# Designing a nanobody against elongation factor P

The target was a protein from Sphingomonadales annotated as elongation factor P, possibly a single domain of it. The binding site spanned strands, loops and a short helical stretch, mixing hydrophobic side chains with charged and polar ones.

Target sequence: MPILVAAVCLAAPAPALSQSGAPLTTLPVGRYQCSLPGDAGGAAWVPIEELRFSIKNASRYLSPQGDGTYLMRGKELVFTRGPLKDQRFQRMGTSILRKIGVDGSLSRLRCVRTGPLQ

Starting nanobody: QVQLQESGGGLVQAGGSLRLSCAASGTIGNIIFTGWYRQAPGKQREWVAGILDTGRTYYADFVKGRFTISRDNAKNTVFLQMNSLKPEDTAVYYCNRIYDTASGASSPWGKGTQVTVSS

The binder was a 119-residue nanobody that reached the site mainly through its three variable loops, CDR1, CDR2 and CDR3. Residues are numbered sequentially along each chain, not by an antibody scheme. All structures and outcomes here came from computation, and none was measured. Each design made a substitution in the best nanobody so far, called the working design, and was compared with it.

## CDR3 and the far end of CDR2

Changing Ser103 to Tyr in CDR3 was predicted to be helpful. Both side chains only grazed the target near Gly38 and Asp39. Elsewhere, binder Ile32 gained contact with target Leu109 and binder Thr54 with target Gln87, while binder Leu52 left that glutamine and binder Asp100 lost a hydrogen bond to the backbone of target Arg108. These shifts did not clearly explain the gain. Tyr103 entered the working design.

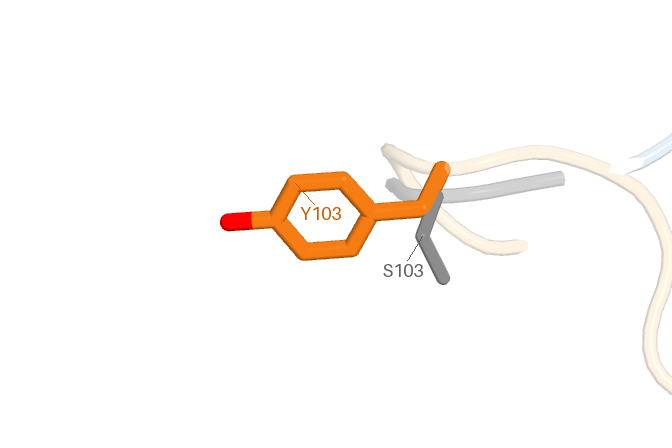
Ser103 to Tyr, with the old side chain gray and the new one orange; target residues, blue in the close-ups, are too distant to appear here. Only one of the repeated predictions is pictured each time, with dashes for its possible hydrogen bonds; only those that persist from model to model count as bonds in the text.

Tyr59 to Lys, in CDR2, was predicted to be harmless but no improvement. Neither residue kept a lasting contact with the target, and tyrosine stayed.

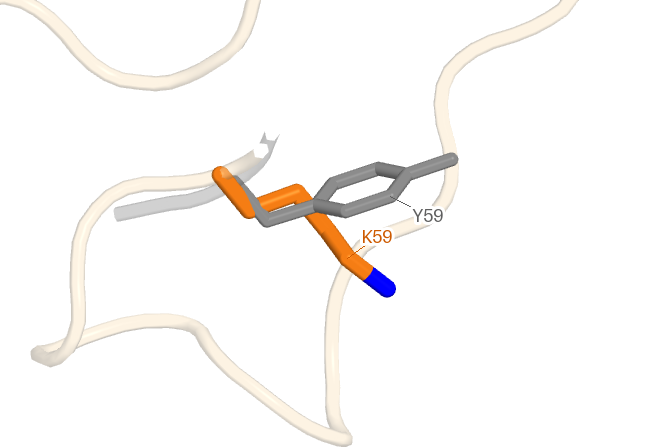
Tyr59 to Lys, with no target residue near enough to draw.

Next door, Tyr58 to Gln had a positive predicted effect and was carried forward. Tyrosine had rested against target Gln65 and Pro83 and hydrogen-bonded to the Pro83 backbone; glutamine kept only the Gln65 contact. A slimmer, flexible side chain may have suited this polar surface, although the lost contacts alone could not account for the benefit.

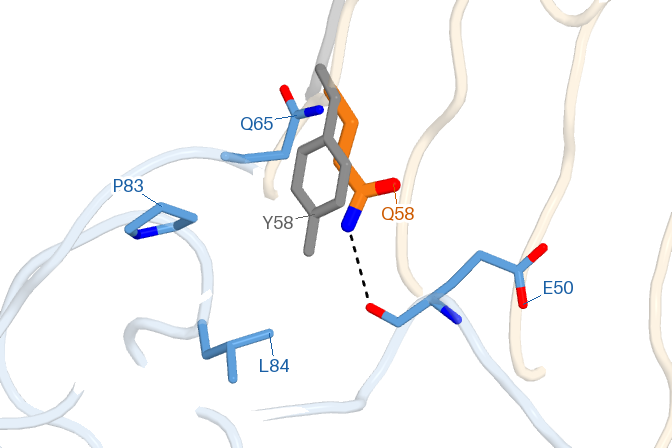
Tyr58 to Gln, shown with target Glu50, Gln65, Pro83 and Leu84.

## CDR1 and CDR3 against the target

With Phe33 to Arg in CDR1, the nanobody was predicted to bind more tightly. Phenylalanine had lain against target Glu50 with no way to complement its charge. Arginine kept that contact and added a salt bridge, the likely source of the gain. Binder Gln58 also reached Glu50, and Tyr37 in the binder's framework regained a hydrogen bond to it. Arg33 joined the working design.

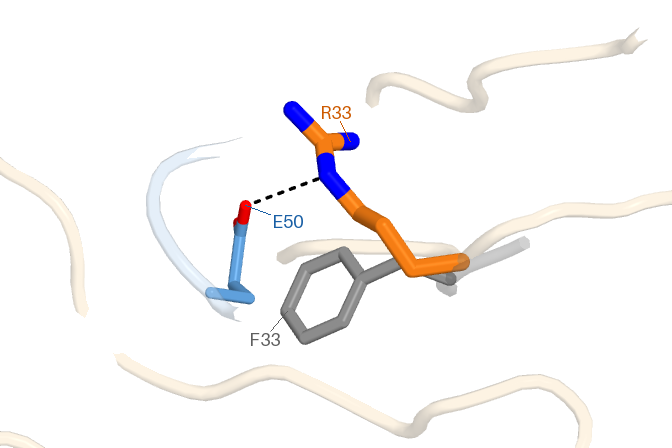
Phe33 to Arg, beside target Glu50.

Replacing Tyr103 with Arg in CDR3 made no appreciable predicted difference, so tyrosine remained. Either residue merely brushed target Gly38, Asp39, Ala40 and Arg108, and the new charge formed no salt bridge with Asp39.

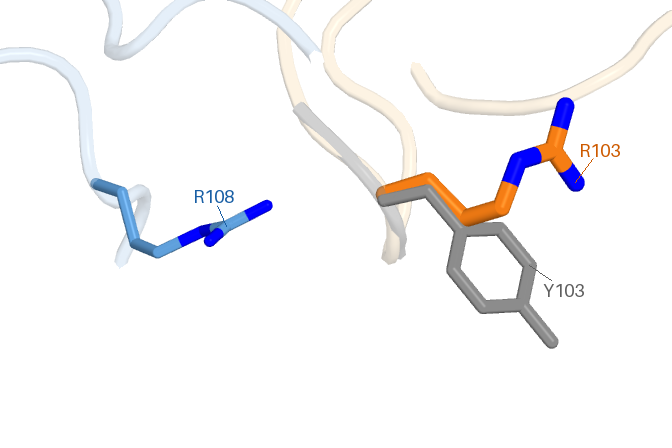
Tyr103 to Arg, near target Arg108.

Asp100 to Val, also in CDR3, was predicted to be very harmful and was discarded. Valine preserved the contact with target Leu36 but could not make the aspartate's hydrogen bond to target Ser107. The position evidently needed a polar partner for that serine, and negative charge may also have suited nearby target Arg108.

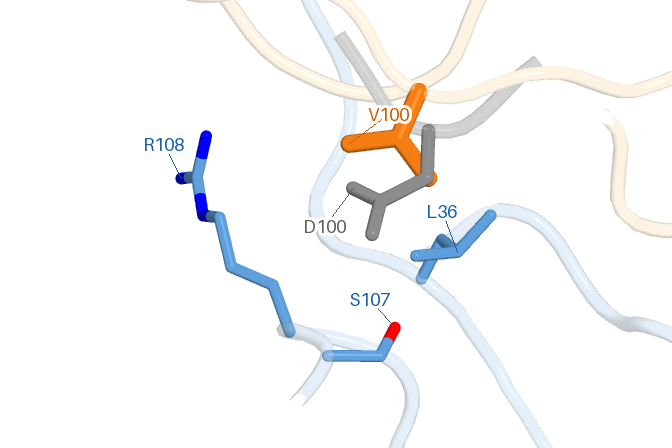
Asp100 to Val, with target Leu36, Ser107 and Arg108.

The design changing Arg33 to Gly was predicted to bind far more weakly, and the model could not place it reliably on the target. Glycine offered neither bulk nor charge to target Glu50, and may also have loosened CDR1. Arginine was retained.

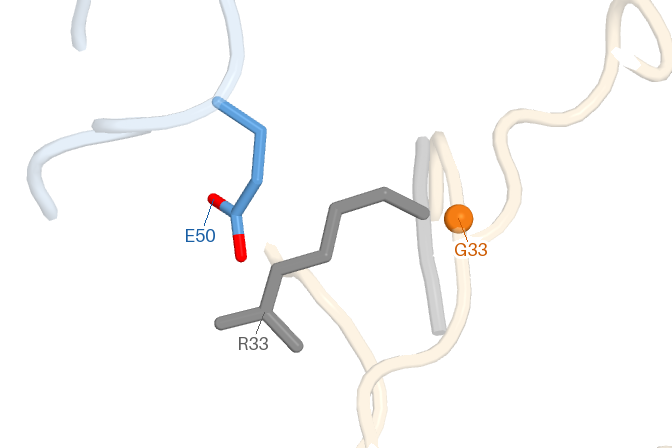
Arg33 to Gly, with the variant laid onto the earlier design's pose beside target Glu50.

## Side chains along CDR2 and CDR3

For Thr54 to Val in CDR2, the predicted effect was neutral, and threonine stayed. Valine has nearly the same shape and lay against target Asp86 and Gln87 in the same way, suggesting that the hydroxyl was dispensable. The hydrogen bond from binder Tyr37 to target Glu50 disappeared without evident cost.

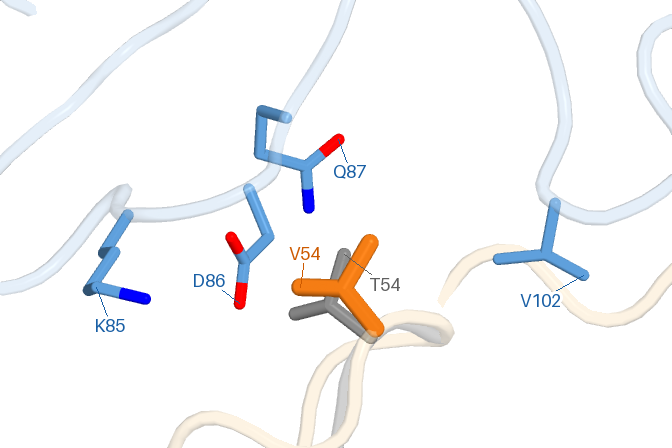
Thr54 to Val, among target Lys85, Asp86, Gln87 and Val102.

Ala102 to Ser in CDR3 was predicted to be harmless, though it brought no gain and was not kept. Both residues hydrogen-bonded to target Arg108 through their backbone, which presumably left the added hydroxyl little to do.

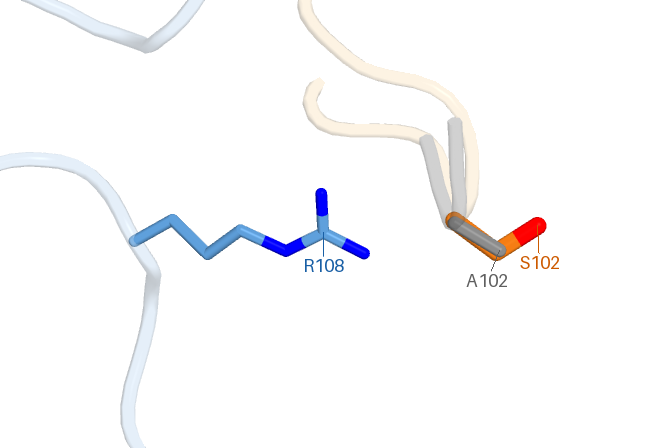
Ala102 to Ser, beside target Arg108.

Shortening Ile98 to Val in the same loop left predicted binding about the same. The smaller hydrophobic side chain still reached target Ile48, so the extra carbon seemed unimportant. The working design kept isoleucine.

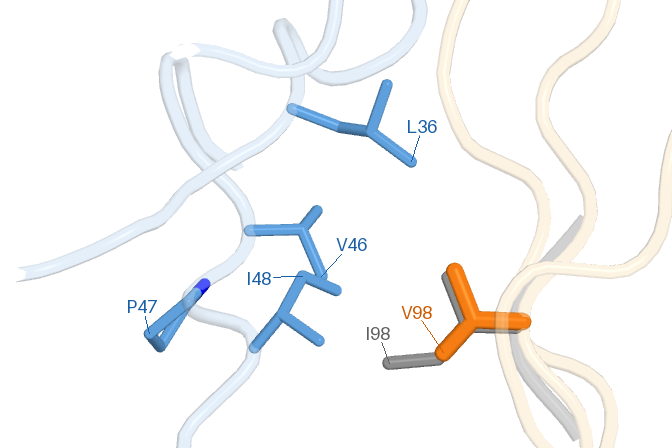
Ile98 to Val, with target Leu36, Val46, Pro47 and Ile48.

Asp53 to Ala in CDR2 had a strongly negative predicted effect and was rejected. Aspartate had formed a salt bridge with target Lys99, hydrogen-bonded to target Gln87 and leaned against target Val102. Alanine kept only a faint contact with the valine. Binder Ile32 also lost contact with Lys99, and binder Tyr37 its bond to target Glu50, suggesting that the carboxylate had helped seat the wider interface.

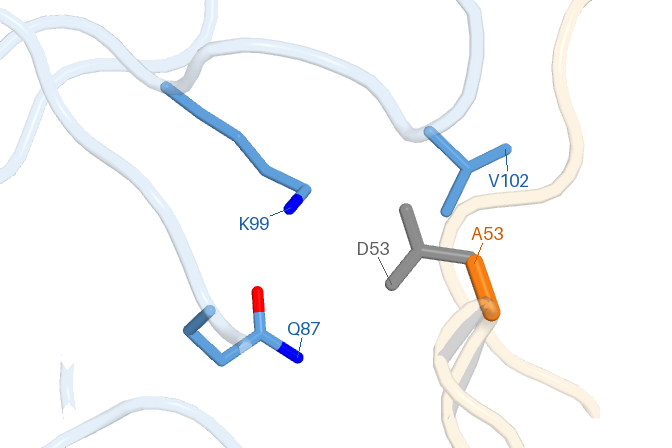
Asp53 to Ala, with target Gln87, Lys99 and Val102.

The substitution Tyr59 to Leu was predicted to be neutral and was set aside. In the working design, this CDR2 position now hydrogen-bonded to target Gln65 through its backbone, which leucine did equally well.

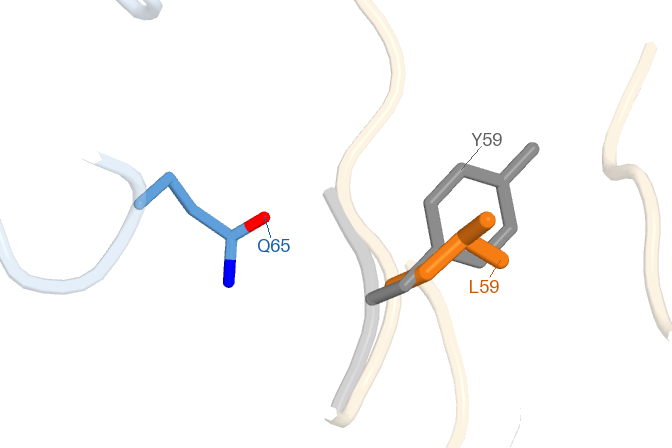
Tyr59 to Leu, beside target Gln65.

Changing Thr54 to Phe was predicted to be very harmful. The ring kept contact with target Gln87 but exchanged target Asp86 for Leu51. Binder Trp47 and Leu52 gained contacts with target Glu50, while binder Tyr37 lost its bond there and binder Ile32 parted from target Lys99 and Leu109. Since valine had been tolerated, bulk was the likelier problem than hydrophobicity: the ring appeared to shift the nanobody on the site. Threonine was retained.

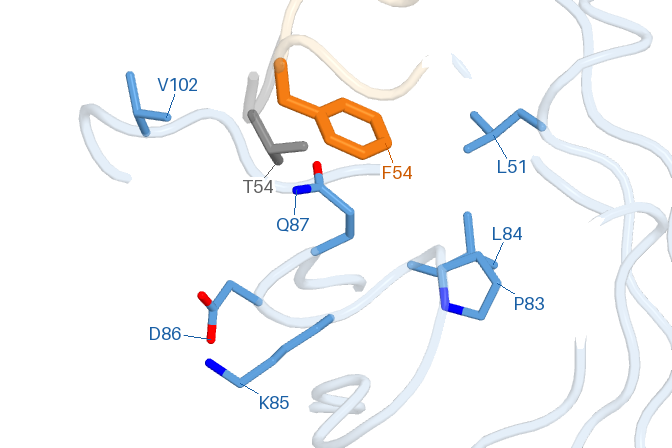
Thr54 to Phe, with target Leu51, Pro83, Leu84, Lys85, Asp86, Gln87 and Val102.

## The rim of the interface

Tyr59 to Trp produced no clear predicted change and was not adopted. The backbone bond to target Gln65 survived the larger ring, and losing the bond between binder Tyr37 and target Glu50 again carried no apparent penalty.

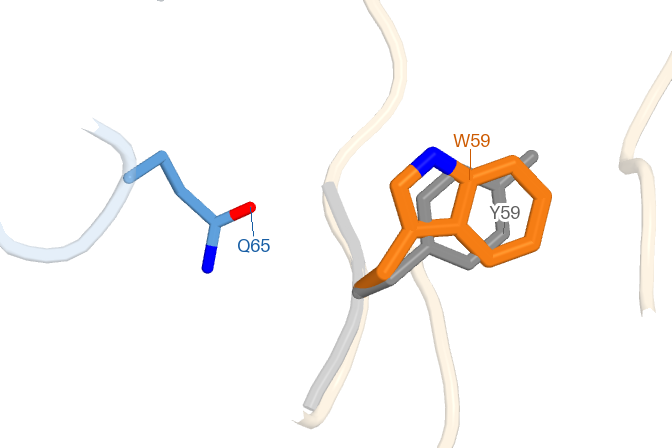
Tyr59 to Trp, beside target Gln65.

In CDR3, Tyr103 to Val was predicted to be harmless, without displacing the working design. Valine skimmed target Gly38, Asp39 and Arg108, much as tyrosine had. With arginine also equivalent, the earlier gain over serine did not seem to require an aromatic ring.

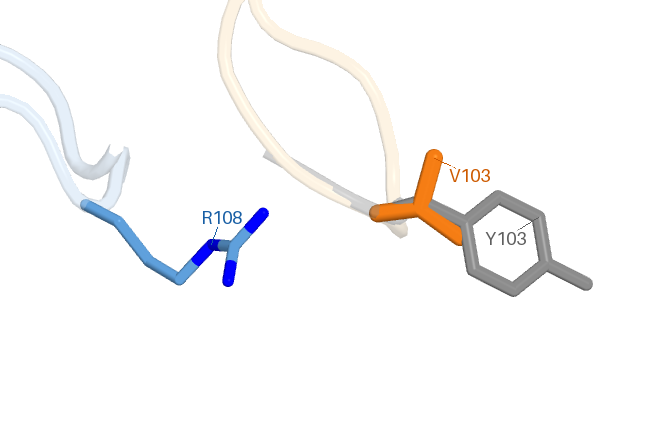
Tyr103 to Val, near target Arg108.

The predicted effect of Asn30 to Arg in CDR1 was negligible, so asparagine stayed. It had only approached target Asp103 and Ser105, whereas arginine hydrogen-bonded to Ser105. Meanwhile, binder Ala102 lost its backbone bond to target Arg108, which may have offset any benefit.

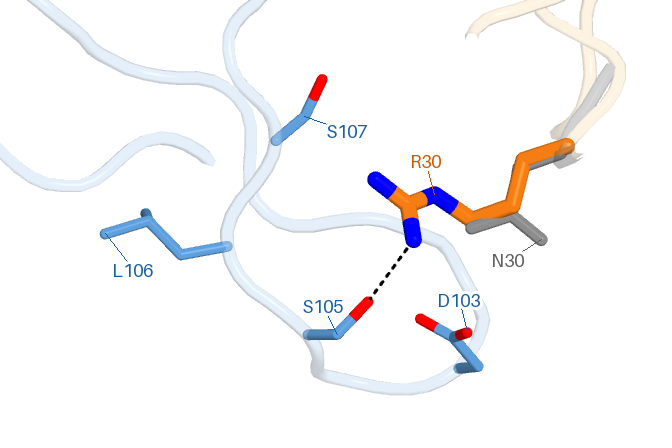
Asn30 to Arg, with target Asp103, Ser105, Leu106 and Ser107.

Arg56 to Tyr in CDR2 gave a design predicted to bind more weakly, and it was dropped. Arginine had lain along target Lys85 and hydrogen-bonded to the backbone of target Gly82; tyrosine met target Pro83 instead. The bonds from binder Tyr37 to target Glu50 and binder Tyr59 to target Gln65 also vanished. Arginine's reach and hydrogen bonding apparently outweighed its proximity to another positive charge.

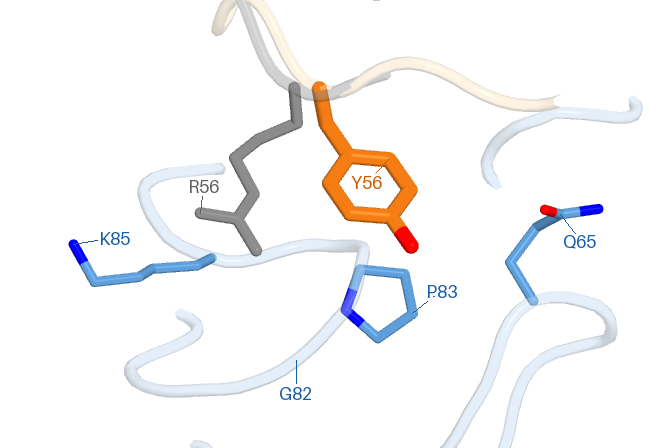
Arg56 to Tyr, with target Gln65, Gly82, Pro83 and Lys85.

Introducing a negative charge with Tyr59 to Asp was predicted to neither help nor harm. The backbone still bonded to target Gln65, and tyrosine was kept.

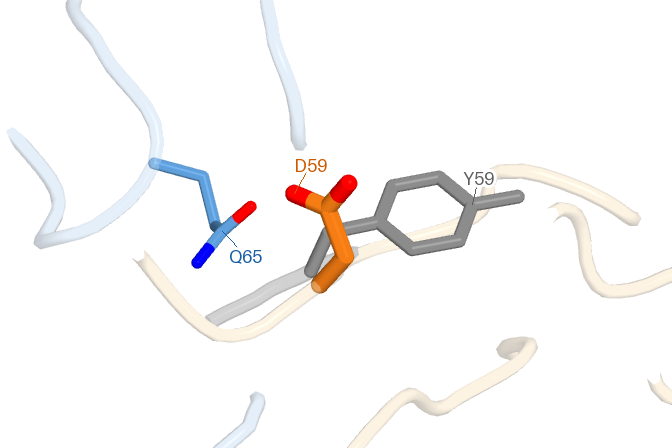
Tyr59 to Asp, beside target Gln65.

Tyr59 to Arg likewise had a neutral predicted effect and was not carried forward. The same backbone bond to target Gln65 persisted, consistent with a side chain that contributed little to the interface.

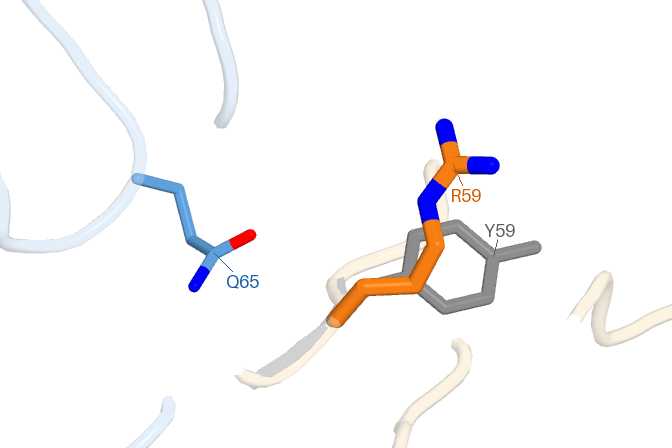
Tyr59 to Arg, beside target Gln65.

## The complete interface

The best design combined Phe33 to Arg, Tyr58 to Gln and Ser103 to Tyr. It was predicted to bind far more tightly than the starting nanobody, and its interface was modelled with confidence.

Final nanobody: QVQLQESGGGLVQAGGSLRLSCAASGTIGNIIRTGWYRQAPGKQREWVAGILDTGRTQYADFVKGRFTISRDNAKNTVFLQMNSLKPEDTAVYYCNRIYDTAYGASSPWGKGTQVTVSS

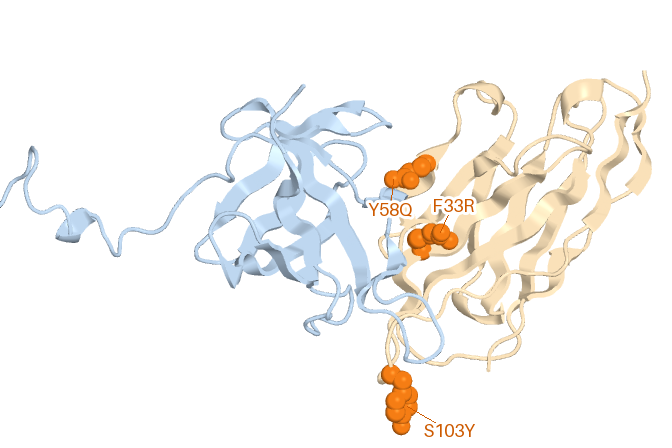
The final complex, with the target pale blue, the binder pale orange and the side chains that differ from the start as orange spheres.

The predictions favored precisely placed polar side chains: arginine at binder position 33 for target Glu50, aspartate at 53 for target Lys99 and Gln87, and aspartate at 100 for target Ser107. They also preferred arginine to tyrosine at 56, where it reached the backbone of target Gly82, and glutamine to tyrosine at 58. In the final model, that glutamine touched target Gln65 and hydrogen-bonded to the backbone of target Glu50.

Around these positions, compact side chains sufficed: threonine or valine at binder position 54, and isoleucine or valine at 98 against target Ile48. Binder positions 59 and 102 bonded through their backbones and tolerated every substitution tried, while tyrosine, arginine and valine served about equally at 103. Above all, the predictions argued against stripping the charged side chains from positions 33, 53 and 100, or crowding position 54 with an aromatic ring.